The surface this binder covers on its target, an ester cyclase from Actinomycetes, is built from helices and the loops beside them. Methionine, leucine, valine and phenylalanine side chains form a nonpolar patch, bordered by polar and charged groups. The binder, an 84-residue miniprotein, lays its second helix across the patch and its third strand beside an acidic loop. Nothing here is measured; every structure and effect is a prediction.

Target sequence: MDTEANKRTVRRVFEEAFTQGDLDVVDACLAPEAVDRHPFADDEPDFRAHLKGNIRMLRAALPDLAASVEDLVAEGDRVAARVHLTGTHTGAPLFGIAPTGSRVAVEQFHIVQCDEGARGVRHWAYVGVDQLAAQVAVTAAI

Starting binder: EDRVEREIEKEAEEFKKEYNKNIKVKVEKTPKGYTAVFEYKDDDDDDDDDDDDDKVILKRKYRNVSDPAAIYFFNQFLSYVKSQ

Predicted complex (target, then binder):
């Protein structure tokens, strides 16, 4: 078990896939059997496709999307990450709201369980959807 | 009729027409928030023996989600389906 390799895997997803739009990194960093565990639904059985779709959606709305890794801690096969997601709403509609140039910044927390090859196999997160929506809506209310 | 329900249903109909994907959405406002069900089904229309329902490829259920969360998760669902 290589906790430094596991941390690198998680950092790459945020810095390369989210921030730079390099979606091939998702396939390199997540196992094909990876699942997403979310409190609002059952496990997402195709986490690679799900995550790439989410990144595409966010980057279409926020062309300057950045995911900054603020903390990484690892123990055993798990990595916990504190992430700041930022951007400016200048692209596609988000939450059904047309872009107004609003700046967004939310804090997210992620836990990733990795396999022996340092690839993610399960993921849990709090991503701050309501906070993101409130920030997008501020200028539209005028 | 609720704005969020109407907006999601309209977008789902437009999506079905544009991408020719077999999806079904049901959204209800309740006192605790929204309940939403999104289904993506097998698009095999040559199976005309009419003995079975279309096969469900993905089904997502949400309970007690906020207005913006319902829209967000619906758009995530569409993004997934579009990539299939």
């Amino acid at each position: 078990m290589d906790t430094e390799a596991n941390k690198r895997t998680v950092r790459r997803v945020f810095e390369e896939a989210f921030t730079q739009g390099d979606l091939d990194v998702v396939d390199a960093c997540l196992a094909p059997e990876a699942v997403d565990r979310h409190p609002f639904a059952d496990d997402e059985p195709d986490f690679r496709a799900h995550l790439k779709g989410n990144i595409r959606m966010l980057r279409a709305a926020l062309p300057d999307l950045a995911a900054s890794v603020e903390d990484l801690v690892a123990e055993g096969d798990r990595v916990a990450a504190r992430v700041h997601l930022t951007g400016t709403h200048t692209g596609a509609p988000l939450f059904g709201i047309a872009p107004t140039g609003s700046r967004v910044a939310v804090e997210q927390f992620h836990i990733v369980q990795c396999d022996e090859g340092a690839r993610g196999v399960r993921h849990w997160a709090y991503v701050g959807v309501d906070q993101l929506a409130a920030q997008v809506a501020v200028t539209a209310a005028i | 009729e609720d704005r969020v329900e109407r907006e999601i249903e309209k977008e789902a109909e437009e999506f079905k027409k544009e991408y020719n994907k077999n999806i079904k959405v049901k959204v209800e406002k309740t006192p605790k928030g929204y309940t939403a069900v999104f289904e993506y089904k097998d698009d095999d229309d040559d199976d005309d023996d009419d003995d079975d329902d279309d096969k469900v490829i993905l089904k997502r259920k949400y309970r007690n989600v906020s207005d913006p969360a319902a829209i967000y998760f619906f758009n995530q669902f569409l993004s997934y389906v579009k990539s299939q």

The first step makes two mutations in the binder's second helix, I71Y and S83D. I71 rests on target F95, while S83 only grazes target R56. The pair is predicted to leave binding essentially unchanged and is not kept. Y71 also reaches target G96 and D83 forms a salt bridge with R56, so added contacts need not bring a net gain.

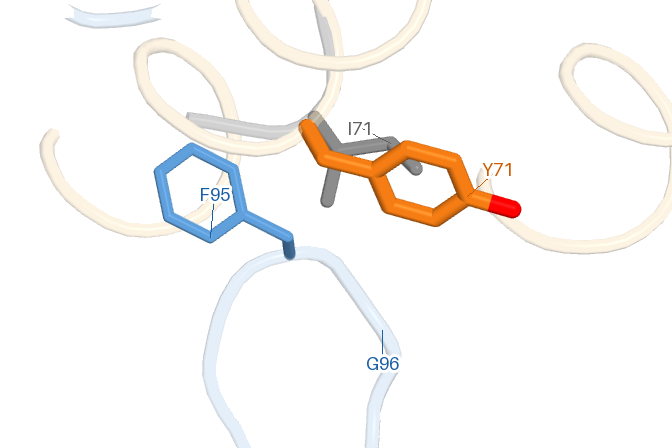
I71Y beside target F95 and G96, with the old side chain gray, the new one orange and target residues blue. The close-ups each come from a single predicted structure, whose polar contacts are dashed; the text follows the consensus of the predictions, so the two can differ.

K61R, in the third strand, comes with N75Q, in the second helix. K61 brushes target F40 and A41, and N75 brushes target M57. Together they raise predicted affinity, giving a new best design so far. R61 makes little contact, but Q75 lies against target M57 and L94 and hydrogen-bonds to the backbone of P93 and F95. Glutamine's extra methylene probably brings its amide within reach of that loop, though the step does not separate the mutations.

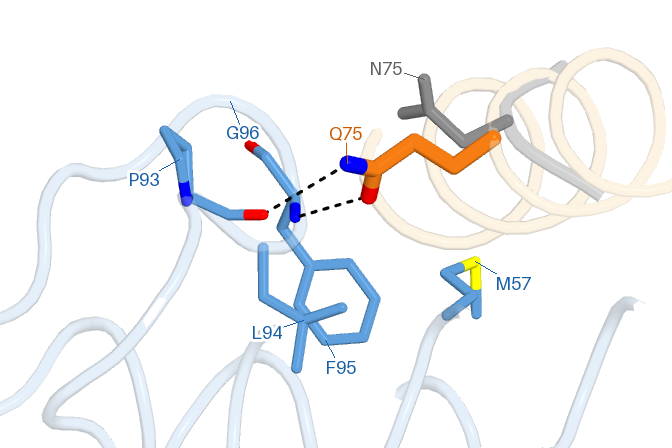
N75Q with target M57 and the P93 to G96 loop.

Y72N and Y80V replace two binder tyrosines, the first lying on target M57, L58, F95 and V129, the second on target A49. The substitutions sharply reduce predicted affinity, leaving no reliable model of the complex. The likelier cause is Y72N, since a small amide cannot cover the nonpolar patch as a ring does.

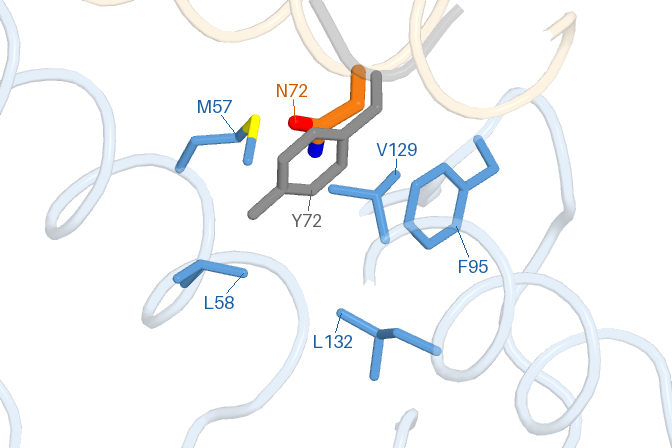
Y72N with target M57, L58, F95 and V129.

P68F and I71V alter two binder residues that touch target F95, with P68 also meeting target A133. The pair greatly weakens predicted binding, and no convincing arrangement emerges. Phenylalanine may be too large for the proline's place, or valine too short to cover F95.

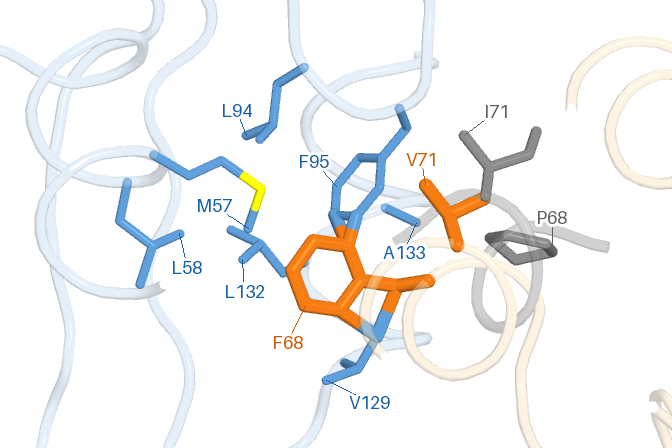
P68F and I71V near target F95, V129 and A133.

The next step combines A69E, I71L and Y80T. A69 skims target V129 and D130, I71 sits on target F95, and Y80 on target A49. Computed affinity rises, and all three are carried forward. E69 now packs against V129, L71 keeps F95, and T80 makes only light contact. Binder P68 gains target D130 and binder S83 a hydrogen bond to target R56, while binder R60 loses one to target H50. The helix may be seating better, but no single mutation can be credited.

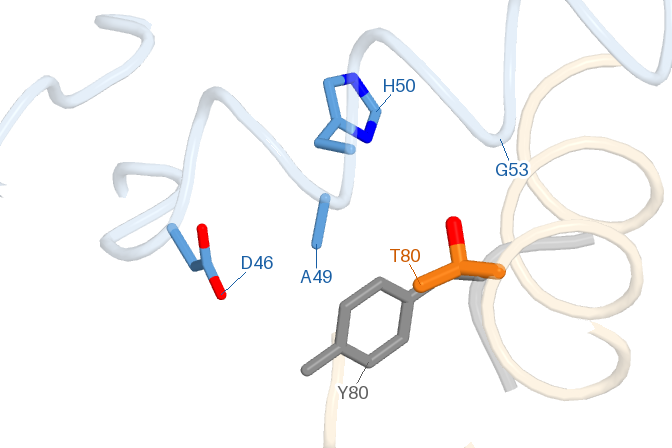
Y80T near target A49, H50 and G53.

P68L and E69K change neighbors on the binder: P68 fits against target F95, D130 and A133, and E69 against target V129. The substitutions cut predicted affinity severely, and the binder finds no dependable placement. Crowding at position 68 would explain both this and the phenylalanine result, although the charge reversal could contribute.

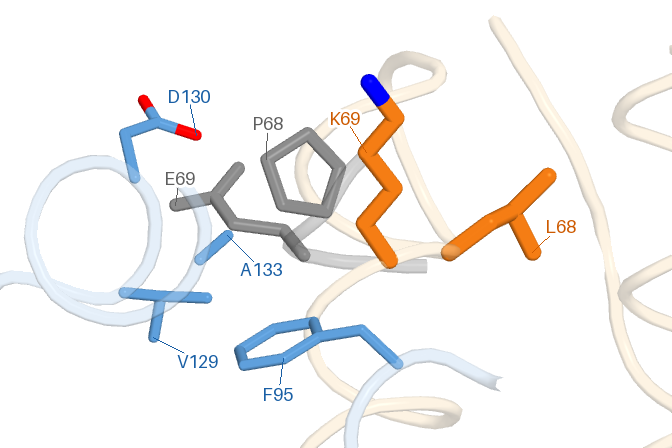
P68L and E69K, laid onto the earlier design's pose, with target F95, V129, D130 and A133.

R61M, E69F and T80Y follow. In the best design so far, R61 shares a backbone hydrogen bond with target D42, E69 touches target V129, and T80 grazes target A49, H50 and G53. The trio weakens predicted binding drastically, with no credible complex. Earlier designs bound in the models with Y80, so suspicion falls more on the bulky F69 or the lost arginine.

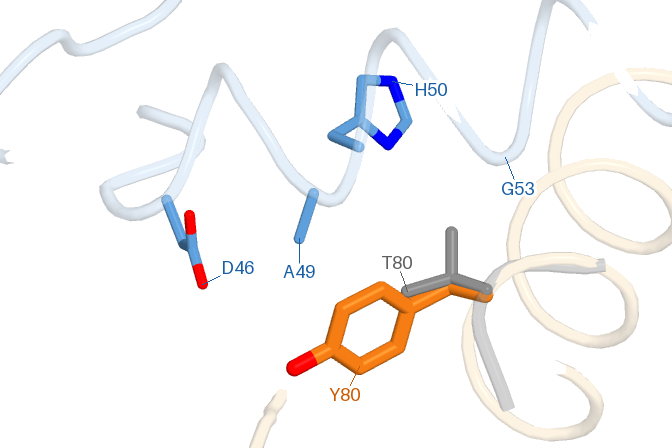
T80Y near target D46, A49, H50 and G53.

E69F is next paired with Y72A. E69 contacts target V129, while Y72 covers the nonpolar patch and hydrogen-bonds to target N54. Predicted affinity falls steeply, and again the binder has no trustworthy position. Alanine presumably leaves the patch bare, and a ring at 69 evidently does not compensate.

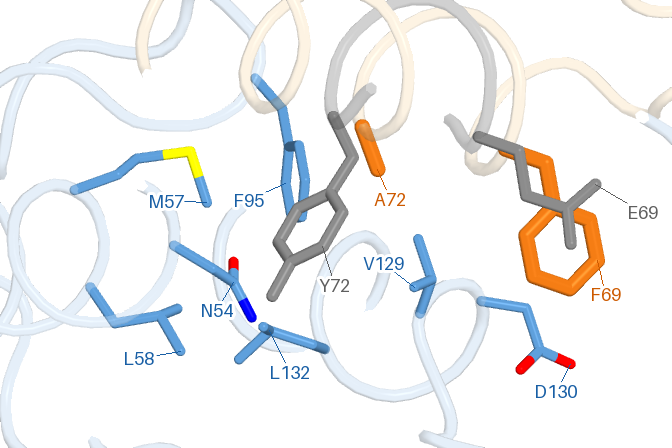
Y72A and E69F with target N54, M57, F95 and V129.

R61K, E69Q and Q75H alter the binder residues that meet target D42, V129 and the P93 to F95 loop, respectively. These substitutions reduce predicted affinity. Q69 still touches V129, but K61 loses the backbone bond to D42, and H75 rests on F95 without either of glutamine's hydrogen bonds. A rigid imidazole probably cannot reach the loop backbone as the flexible amide does.

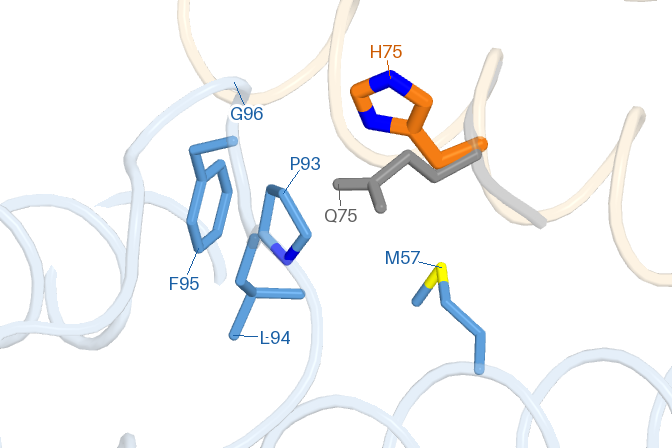
Q75H with target M57 and the P93 to G96 loop.

Y72F, F73R and S83G come together. Y72 spans the patch and bonds to target N54, F73 leans on target H38, and S83 bonds to target R56. Predicted binding is about unchanged, so the best design so far stands. F72 retains the nonpolar contacts, both hydrogen bonds disappear, and R73 only brushes the target. The ring at 72 seems to matter more than its hydroxyl.

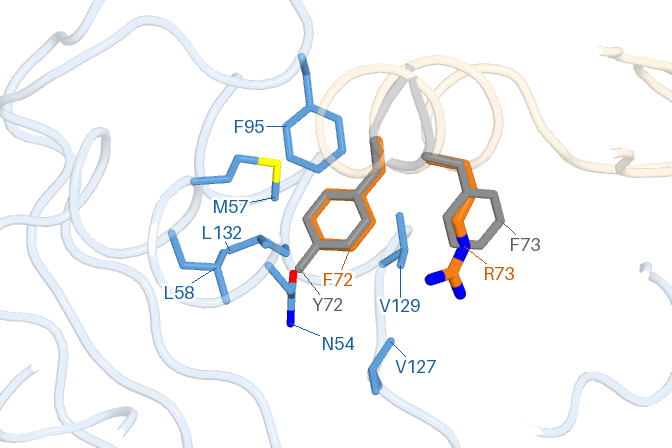
Y72F and F73R with target N54, M57, F95 and V129.

E69D, L71S and Y72H change three binder residues that lie on target V129, on F95 and across the patch, respectively. They lower predicted affinity dramatically, and no complex is modelled with confidence. Each replacement is shorter or more polar, so the helix probably loses too much nonpolar contact.

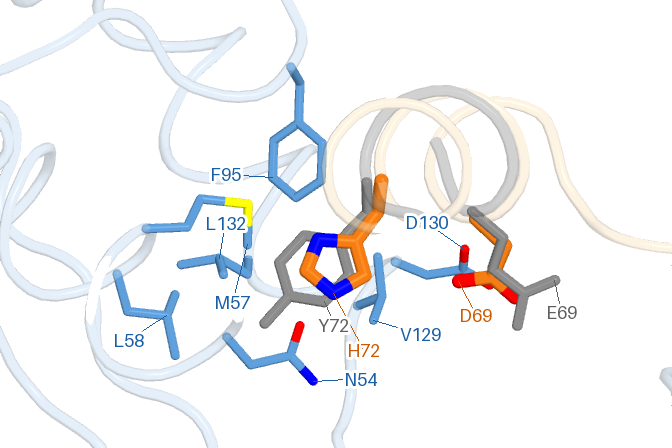
Y72H and E69D with target M57, F95, V129 and D130.

R61K returns with S66D. R61 pairs with the backbone of target D42, and S66, in a binder loop, hydrogen-bonds to target D130. The substitutions reduce computed affinity. K61 keeps the backbone bond, but D66 makes no lasting contact, plausibly because two carboxylates repel. New contacts from binder S79 to target M57 do not make up the loss.

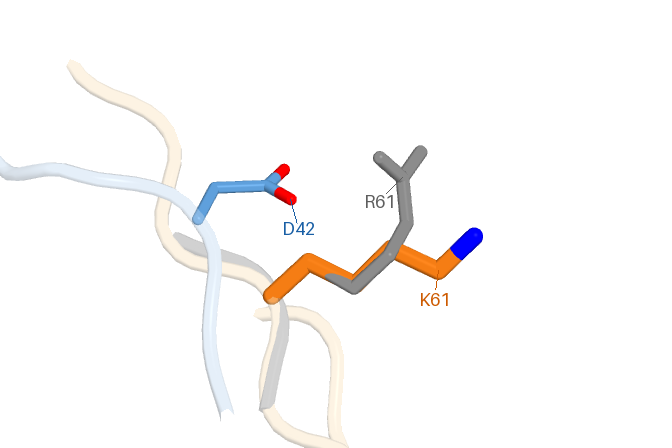
R61K beside target D42.

P68A and Y72F change the proline against target F95, D130 and A133 and the tyrosine on the patch. They leave predicted binding much the same and are set aside. A68 gives up A133, while F72 loses the bond to target N54 and gains target L132. Position 68 appears to accept a smaller residue more readily than a larger one.

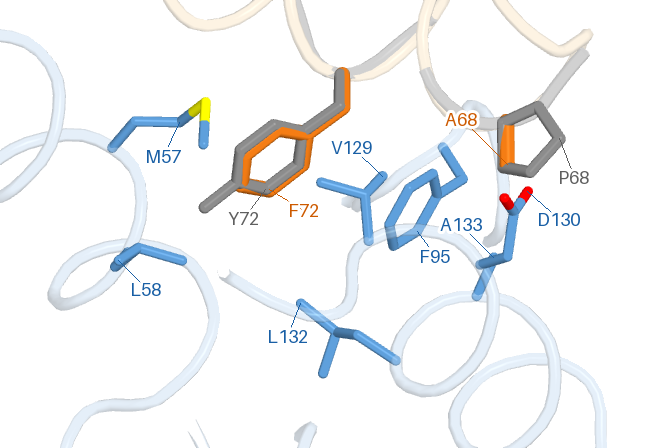
Y72F and P68A with target F95, D130, L132 and A133.

R61E and R63I replace binder arginines whose backbones hydrogen-bond to target D42 and F40, respectively. The pair lowers predicted affinity. Both bonds vanish, and the new residues scarcely reach the target. A less positive strand may be drawn less closely to this acidic loop, showing how side chains can affect backbone pairing.

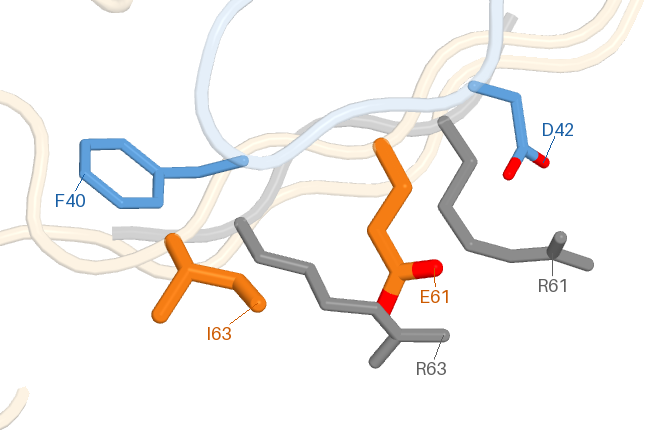
R61E and R63I beside target F40 and D42.

E7Q, in the binder's first helix, accompanies V65I, in its third strand. E7 touches target G96, and V65 has no consistent contact. The substitutions enhance predicted affinity and become part of the best design so far. Q7 still touches G96, I65 grazes target F40, and binder Q76 moves its hydrogen bond from target N54 to H50. These small shifts do not clearly explain the gain.

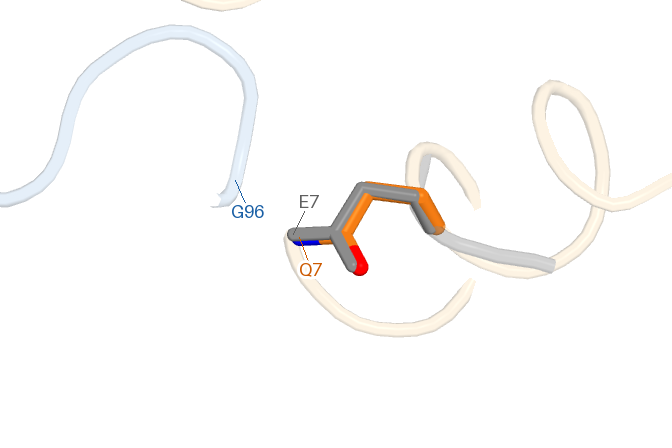
E7Q beside target G96.

T80Y and S83I change the end of the second helix, where T80 touches target A49 and S83 hydrogen-bonds to target R56. The pair weakens predicted binding. Both new residues pack on the same partners, but the R56 bond is lost, as are binder contacts with target G96 and D130. The added bulk may shift the whole helix.

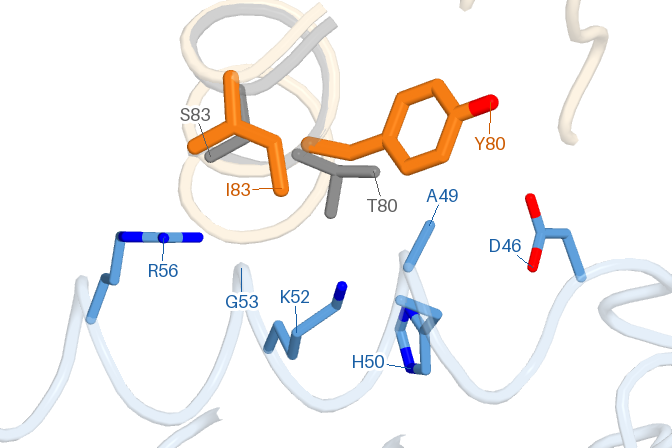
T80Y and S83I with target A49, H50, G53 and R56.

P68A and Y72F, at the binder's two contacts with target F95 tested together earlier, now join V37T, at a second-strand position away from the target. Predicted affinity stays about level, and none is kept. T37 makes no steady contact, A68 again loses target A133, and F72 again gains target L132, supporting the idea that these conservative changes are tolerated.

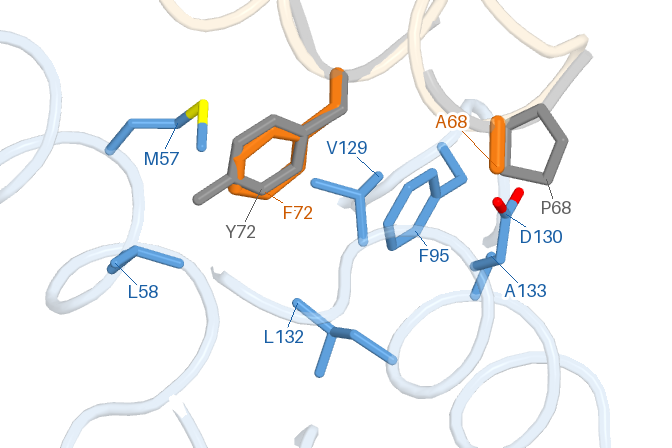
Y72F and P68A with target M57, F95, L132 and A133.

D45V and D50P replace two aspartates in a binder loop, neither in regular contact with the target. The substitutions are roughly neutral for predicted affinity and are not retained. The new residues also stay clear of the interface, which probably explains the result.

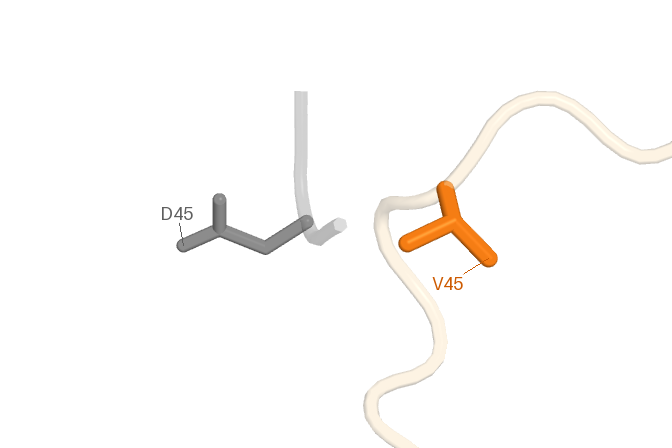
D45V, with the old binder laid onto the new pose and no target residue close enough to draw.

The best design overall carries E7Q, K61R, V65I, A69E, I71L, N75Q and Y80T. It is predicted to bind far better than the start, through a confidently modelled interface.

Final binder: EDRVERQIEKEAEEFKKEYNKNIKVKVEKTPKGYTAVFEYKDDDDDDDDDDDDDKVILKRRYRNISDPEALYFFQQFLSTVKSQ

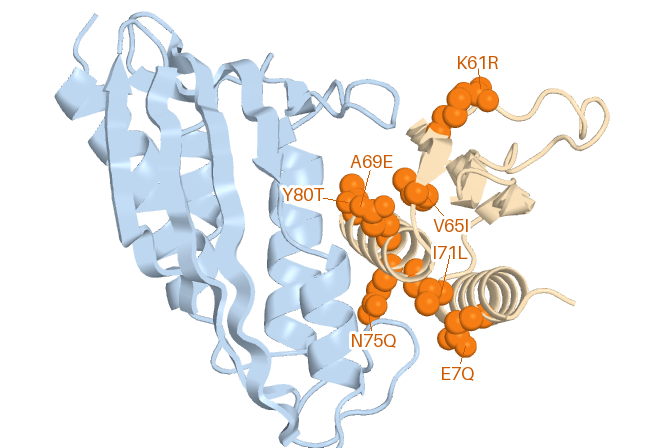
The final complex, with the target pale blue, the binder pale orange and side chains that differ from the start as orange spheres.

For this target, the predictions favor tyrosine or phenylalanine at binder position 72, covering target M57, L58, F95 and V129. Around it they favor proline or alanine at 68, a sizable hydrophobic residue such as leucine at 71, and glutamine at 75 to bond with the target's loop backbone. Glutamate at 69 serves by packing on V129, despite the like charge of target D130 nearby. Binder Q76 and S79 add hydrogen bonds along the facing target helix, with small polar residues favored at 80 and 83. At the edge, the models favor serine at 66 for target D130, and arginines at 60, 61 and 63 along the target's F40 to E44 loop.

Best avoided are small or polar replacements at 72, bulk at 68 or 69, shortening at 71, and acidic residues at 61 or 66. Because every step combines mutations, these preferences are inferred from recurring patterns rather than isolated tests.